The binder covers a largely helical face of the target, an RNA polymerase sigma-70 region 4 domain-containing protein from Oscillospiraceae. Leucine, isoleucine and valine side chains run along this face, with acidic and basic residues among them. The binder, a 75-residue minibinder, meets it through its second and third helices.

Target sequence: MATPENQAKIDWLNRYRKLDKEVDRKCDELSRWRSRATKITPALTGMPGGGVAGDRVQDAVEKIVALEGEINAEIDRLLQVRGEIEKAIEAVPDDTLRTLLELRYIDGLTWEKIAVKLNYSYMHICRLHGKAIQVIECYTKPVL

Starting binder: WRRREERRDDLIERLLELIPDVTDEEVGQILFELLAVLMGSSPDAVPKILGLIEALVESYQEFKEKLEEYKEKKK

All structures and binding outcomes here are computational estimates, and none has been measured. Each mutant is built from, and compared with, the best design so far, called the parent. Mutations always refer to the binder.

## Mutant 1

Together, E26P, E33D, S59Q and Y60F make the binder's predicted binding far worse. In helix 2, P26 keeps contact with target R34 but leaves S35 and T38, and proline may also strain the helix. In helix 3, Q59 trades a hydrogen bond to target E68 for one to the backbone of V65. The binder's D24 also loses its salt bridge to target R34. A new hydrogen bond from D33 to target T41 apparently cannot compensate.

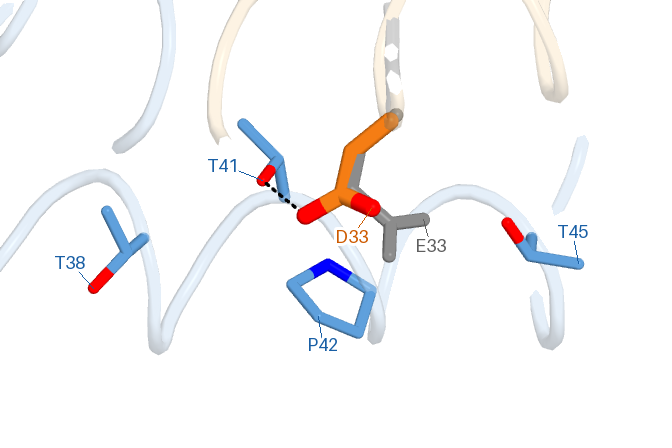
E33D beside target T41 and P42, with the old side chain gray, the new one orange and target residues blue. Here and below, any dashes link polar atoms that lie close in one sampled model; the description keeps to bonds found in a majority of the models.

## Mutant 2

With E26Q, V37M, F63N and K73L, the binder is predicted to hold the target more firmly. L73 still rests on target L79 and R82, giving up a salt bridge to E86 but removing a positive charge beside R82. N63 exchanges nonpolar contact with target L30 and I71 for a hydrogen bond to N72. Q26 keeps the old contacts, and M37 shifts from target L44 to V57. Relieved repulsion and the new bond are plausible contributors, though neither is isolated. This mutant becomes the parent.

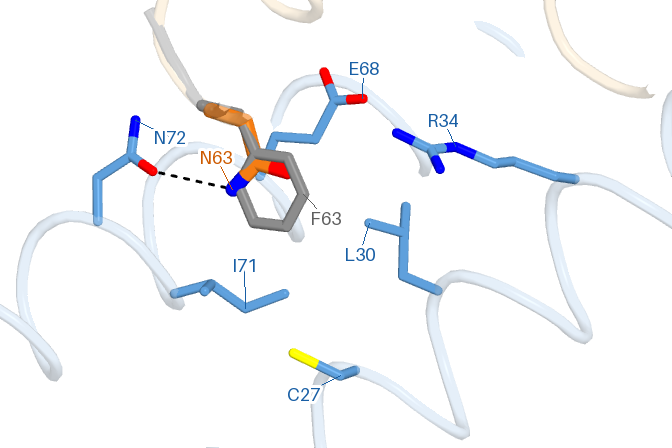
F63N among target L30, E68, I71 and N72.

## Mutant 3

The A55F, L56V, L73S, K74M variant is severely impaired in predicted binding. It has no reliable modelled pose, so only the parent's contacts offer clues. Serine would offer target L79 less nonpolar surface than L73 does, and methionine cannot reproduce the salt bridge from K74 to target D20.

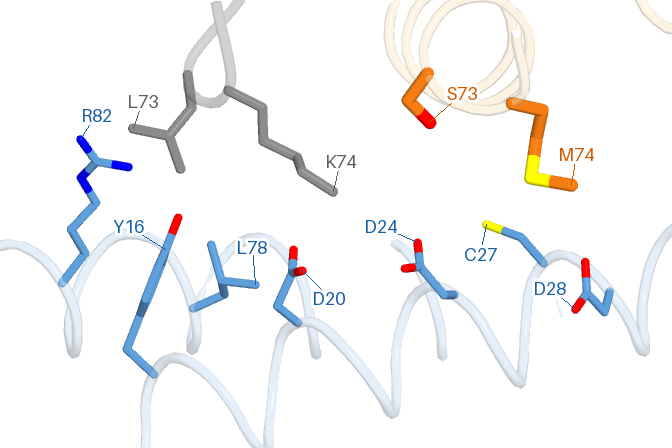
L73S and K74M, laid onto the parent's pose, near target D20, L78 and R82.

## Mutant 4

E62H, N63Y, K66V and K74Y make the binder bind far worse in the model. Y63 reaches target L30 and I71 but drops the hydrogen bond to N72. V66 loses the salt bridge to target D76, and Y74 replaces the one to D20 with hydrogen bonds to Y16 and D20. Removing positive charge opposite these aspartates may outweigh the extra aromatic contact.

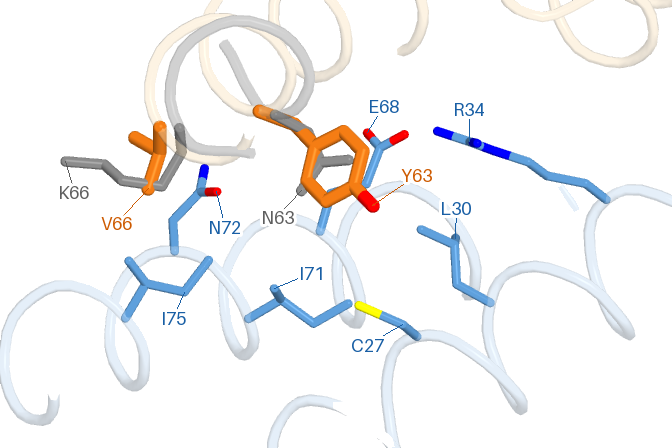
N63Y and K66V near target L30, E68, I71, N72 and I75.

## Mutant 5

With D24E, L56G, E69R and L73V, the binder is expected to hold the target much less firmly. The model cannot place it with confidence, leaving the cause open. In the parent, the binder's D24 pairs with target R34, a fit that a longer side chain could disturb. Glycine at 56 could also weaken helix 3, since its flexible backbone disfavors helices.

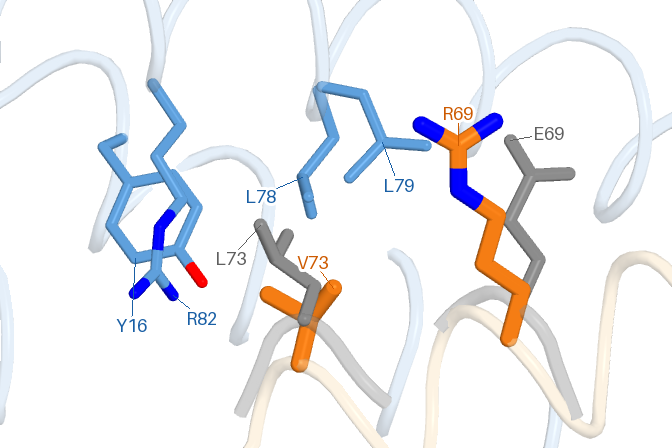
L73V and E69R near target L78, L79 and R82.

## Mutant 6

Predicted binding is strongly impaired in the L52M, K66I, E69Q, Y70T variant. The parent's Y70 lies against target V23, I75 and L78 while hydrogen bonding to target D20 and D24. The short T70 only grazes target I75, and I66 cannot pair with target D76. These losses probably outweigh the added reach of M52 to target V57.

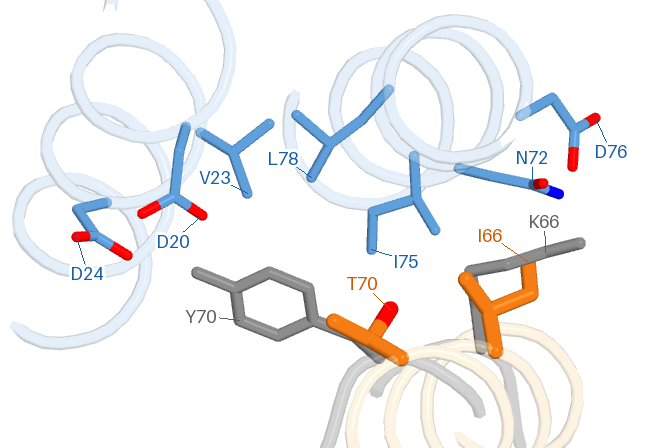
Y70T and K66I facing target D20, V23, D24, I75 and D76.

## Mutant 7

Q26K, Q61K, N63F and L73I leave predicted binding about the same. F63 regains target L30 and I71 at the cost of the N72 hydrogen bond. K26 forms hydrogen bonds to target S31 and S35, I73 keeps leucine's partners, and K61 makes no lasting contact. Asparagine at 63 therefore looks replaceable, at least in this combination. The parent stays.

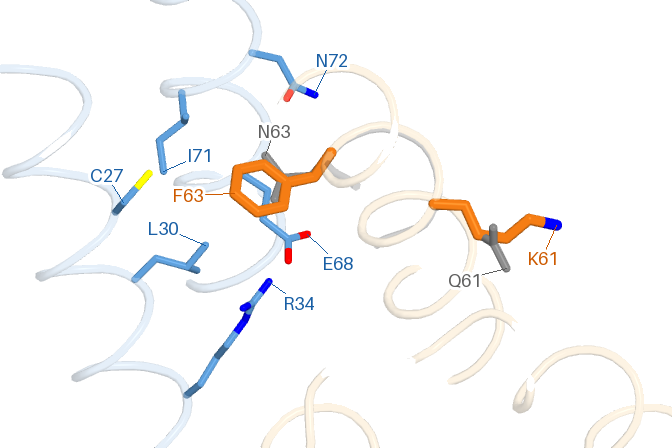
N63F and Q61K, shown with target L30, E68, I71 and N72.

## Mutant 8

With I30V, L52G, L56M and E69W, the modelled binder holds the target less firmly. V30 no longer reaches target A37, and G52, having no side chain, leaves target Q58 and scarcely meets V61. The binder's K48 loses Q58 too. M56 gains contact with target V61 and I64, and W69 with I75, but filling space there does not seem to repay the contact lost elsewhere.

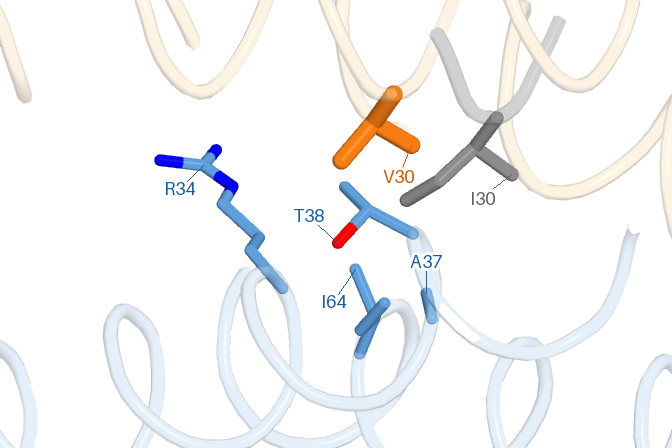
I30V beside target R34, A37 and T38.

## Mutant 9

The Q26H, I30Q, L52T, K66M variant is impaired in predicted binding. H26 keeps glutamine's partners, and T52 adds a hydrogen bond to target Q58. However, polar Q30 only brushes target A37 and T38, where isoleucine sits snugly. M66 covers the same surface as lysine without the salt bridge to target D76. Either loss could explain the decline.

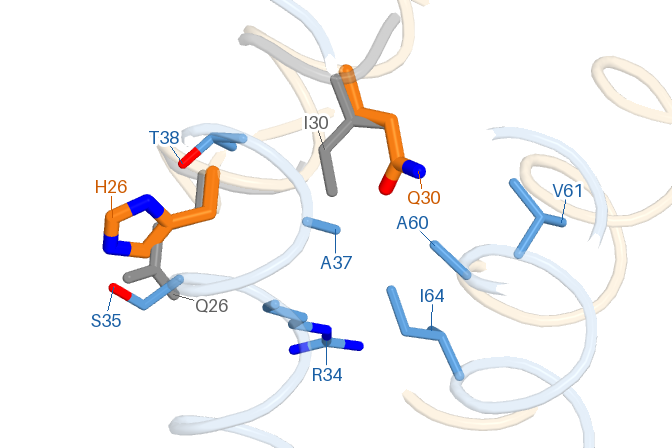
Q26H and I30Q near target R34, S35, A37 and T38.

## Mutant 10

Q29N, Y60F, E69A and Y70F make the binder bind far worse, by prediction. F70 preserves the ring's contacts but lacks the hydroxyl that bonds to target D20 and D24. The shorter N29 nearly loses target T38, and both A69 and the binder's L73 come away from target L79. Several small losses may be adding up.

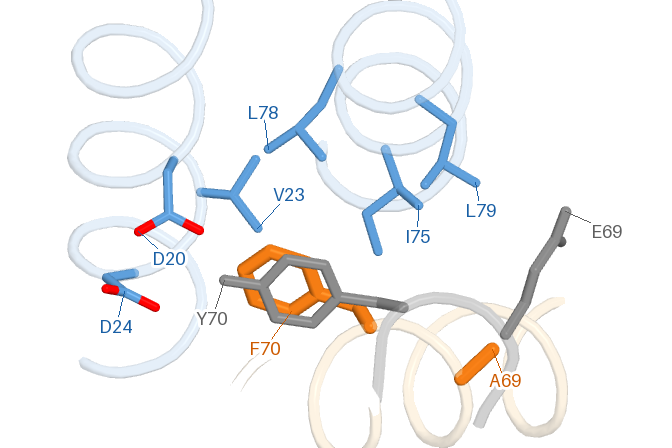
Y70F and E69A near target D20, D24, I75 and L79.

## Mutant 11

With A55R, N63M, K66L and Y70R, the binder is computed to hold the target less firmly. R55 forms a salt bridge with target E62, and R70 does so with target D20 and D24. Meanwhile, L66 gives up the bridge to target D76, and M63 swaps the N72 hydrogen bond for nonpolar contact. The new charge pairs look favorable, so the cost may lie at 63 or 66, although contacts alone cannot settle it.

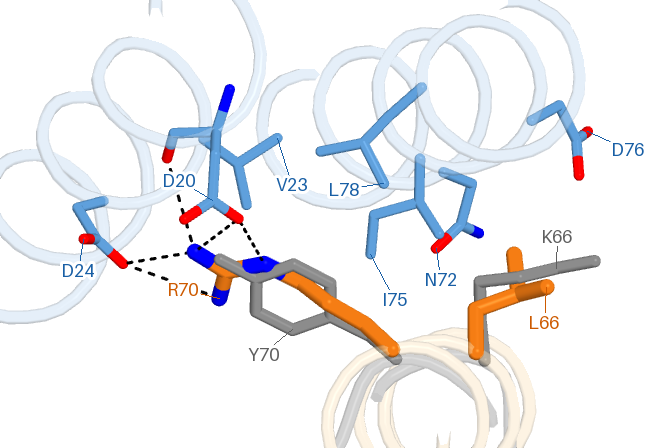
Y70R and K66L facing target D20, D24, I75 and D76.

## Mutant 12

The Q26A, L34M, E69N, Y70W variant is essentially unchanged in predicted binding. A26 retains only target R34, and N69 leaves target L79. W70 covers tyrosine's patch without its hydrogen bonds, while M34 settles against target V57 and V61, and the binder's L67 against target C27 and I75. Added nonpolar contact may offset the losses, and hydrogen bonds from position 70 appear dispensable here. The parent is kept.

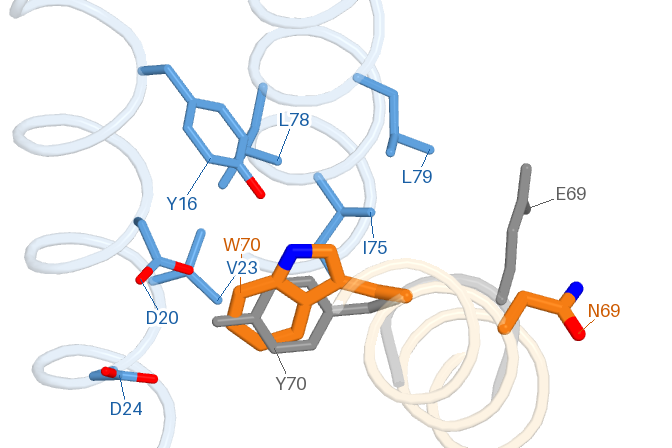
Y70W and E69N near target D20, V23, I75, L78 and L79.

## Mutant 13

L56Y, S59D, Y60I and E62D make modelled binding far worse. Y56 lies against target V61, I64 and V65, but D59 replaces a hydrogen bond to target E68 with a negative charge beside that glutamate. Repulsion is a likely contributor. I60 has no stable target contact, and the binder's K48 loses its hold on target Q58.

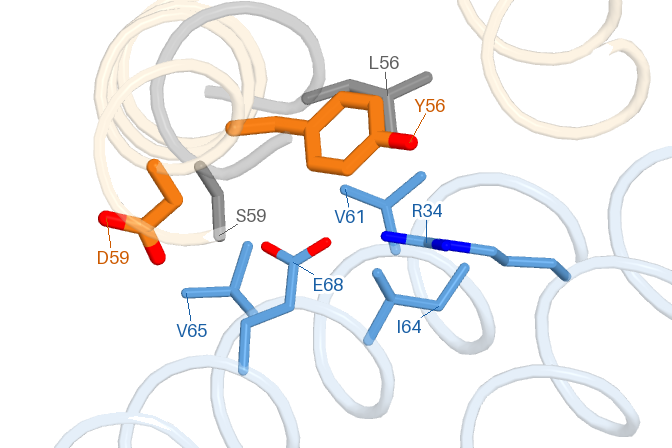
L56Y and S59D near target V61, I64, V65 and E68.

## Mutant 14

With K48Y, L52M, K66R and Y70F, the binder's predicted hold is much weaker. Y48 hydrogen bonds to target Q58 and the backbone of G54 but forfeits the salt bridge to D55. F70 again lacks tyrosine's bonds to target D20 and D24. R66 keeps its pairing with target D76 and M52 adds V57, so the more visible liabilities are at 48 and 70.

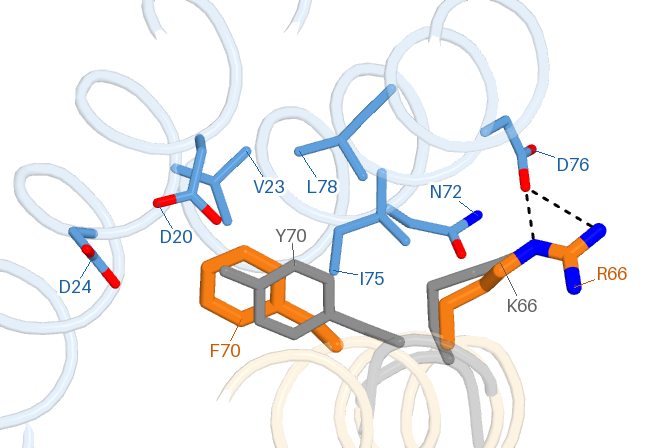
Y70F and K66R facing target D20, D24, N72 and D76.

## Mutant 15

Predicted binding is impaired in the I30V, Y60A, K66R, L67M variant. The contacts explain little of this. R66 preserves the salt bridge to target D76, M67 gains target C27, and the smaller V30 slips away from target R34. Y60 only skims the target in the parent, so alanine might instead remove support within the binder's own fold.

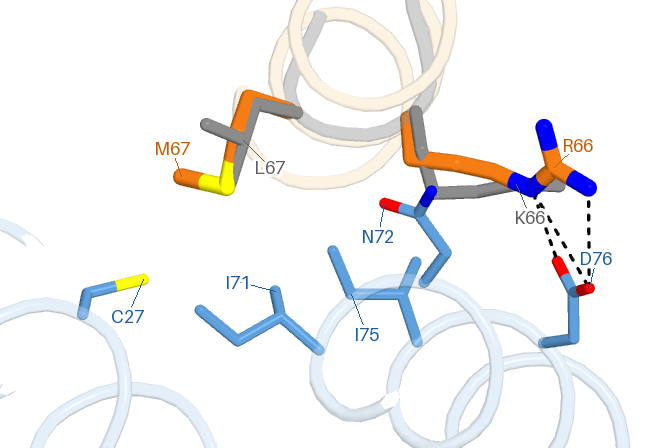
K66R and L67M near target C27, N72, I75 and D76.

## Mutant 16

E62D, N63L, K66F and K74M make the binder bind far worse in the calculations. No dependable pose emerges. The new side chains cannot reproduce the parent's hydrogen bond from N63 to target N72, or its salt bridges from K66 and K74 to target D76 and D20. As in mutant 4, stripping these polar links together is a plausible cause.

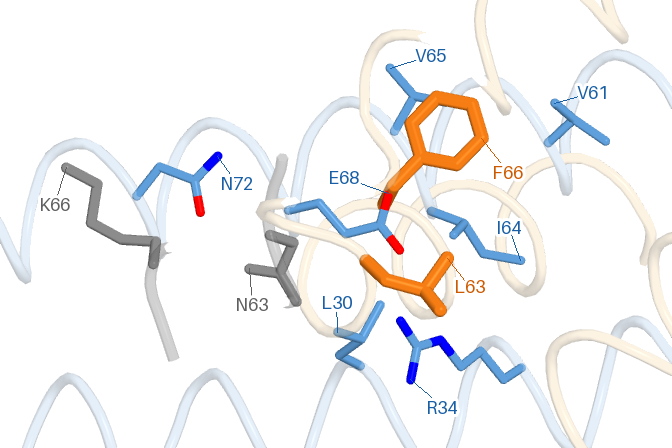
N63L and K66F, laid onto the parent's pose, near target L30, E68 and N72.

## Mutant 17

With P20A, A45E, L52T and Y70R, the binder is predicted to hold the target more firmly. R70 forms salt bridges with target D20 and D24 and a hydrogen bond to the D20 backbone, while still lying against V23, I75 and L78. Arginine suits such a mixed patch, with a nonpolar stem and a charged tip. T52 keeps leucine's partners, and the binder's L56 and L67 gain target V61 and I75. A20 and E45 make no lasting contact, though they could affect the fold.

Y70R and L52T each appear earlier in mutants with weaker predicted binding, both of which also lose K66. That suggests the accompanying mutations matter, but it isolates no single cause. This mutant becomes the parent.

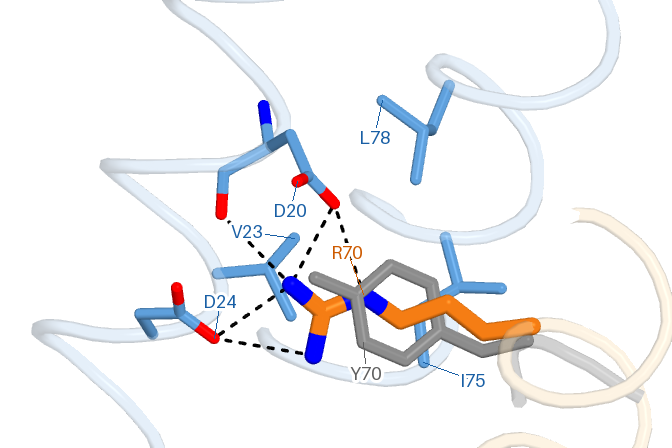
Y70R among target D20, V23, D24, I75 and L78.

## What the predictions favor

Mutant 17 is the best design overall, with a confidently modelled interface and better predicted binding than the start. It carries E26Q, V37M, F63N and K73L from mutant 2, plus P20A, A45E, L52T and Y70R.

Final binder: WRRREERRDDLIERLLELIADVTDEQVGQILFELLAMLMGSSPDEVPKILGTIEALVESYQENKEKLEERKELKK

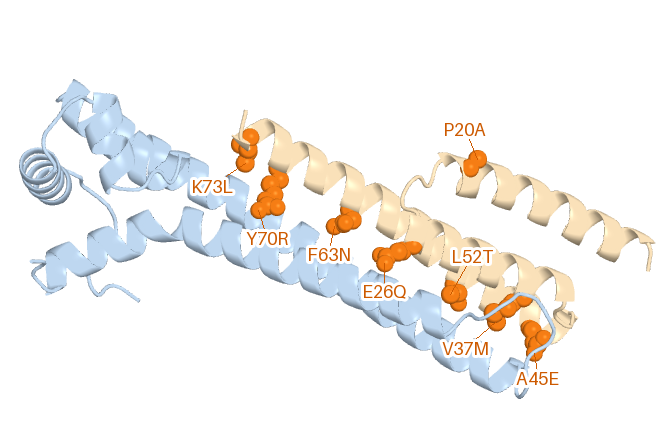
The final complex, with the target pale blue, the binder pale orange and side chains that differ from the start as orange spheres.

Because mutations come in groups, each preference is an inference. The predictions favor positive side chains on helix 3 opposite the target's aspartates: K48 at D55, K66 at D76, R70 at D20 and D24, and K74 at D20. Every mutant replacing K66 or K74 fares worse, even those with arginine at 66. On the binder's loop, D24 supplies the opposite charge for target R34.

Among these charge pairs, the models favor isoleucine at 30 against target A37 and T38, leucine at 56 near target V61, and leucine or isoleucine at 73 against target L79 and R82. Position 70 does best with a large side chain covering target V23, I75 and L78. Small, neutral S59 suits target E68, while positions 26, 52 and 63 accept both polar and nonpolar residues in some combinations.

The changes to avoid, on these predictions, are removing the paired lysines, placing an acid beside target E68, shrinking positions 30 or 70, and putting proline or glycine into the contacting helices. Y60 also seems worth keeping despite its slight contact, since every mutant that replaces it is predicted to bind worse.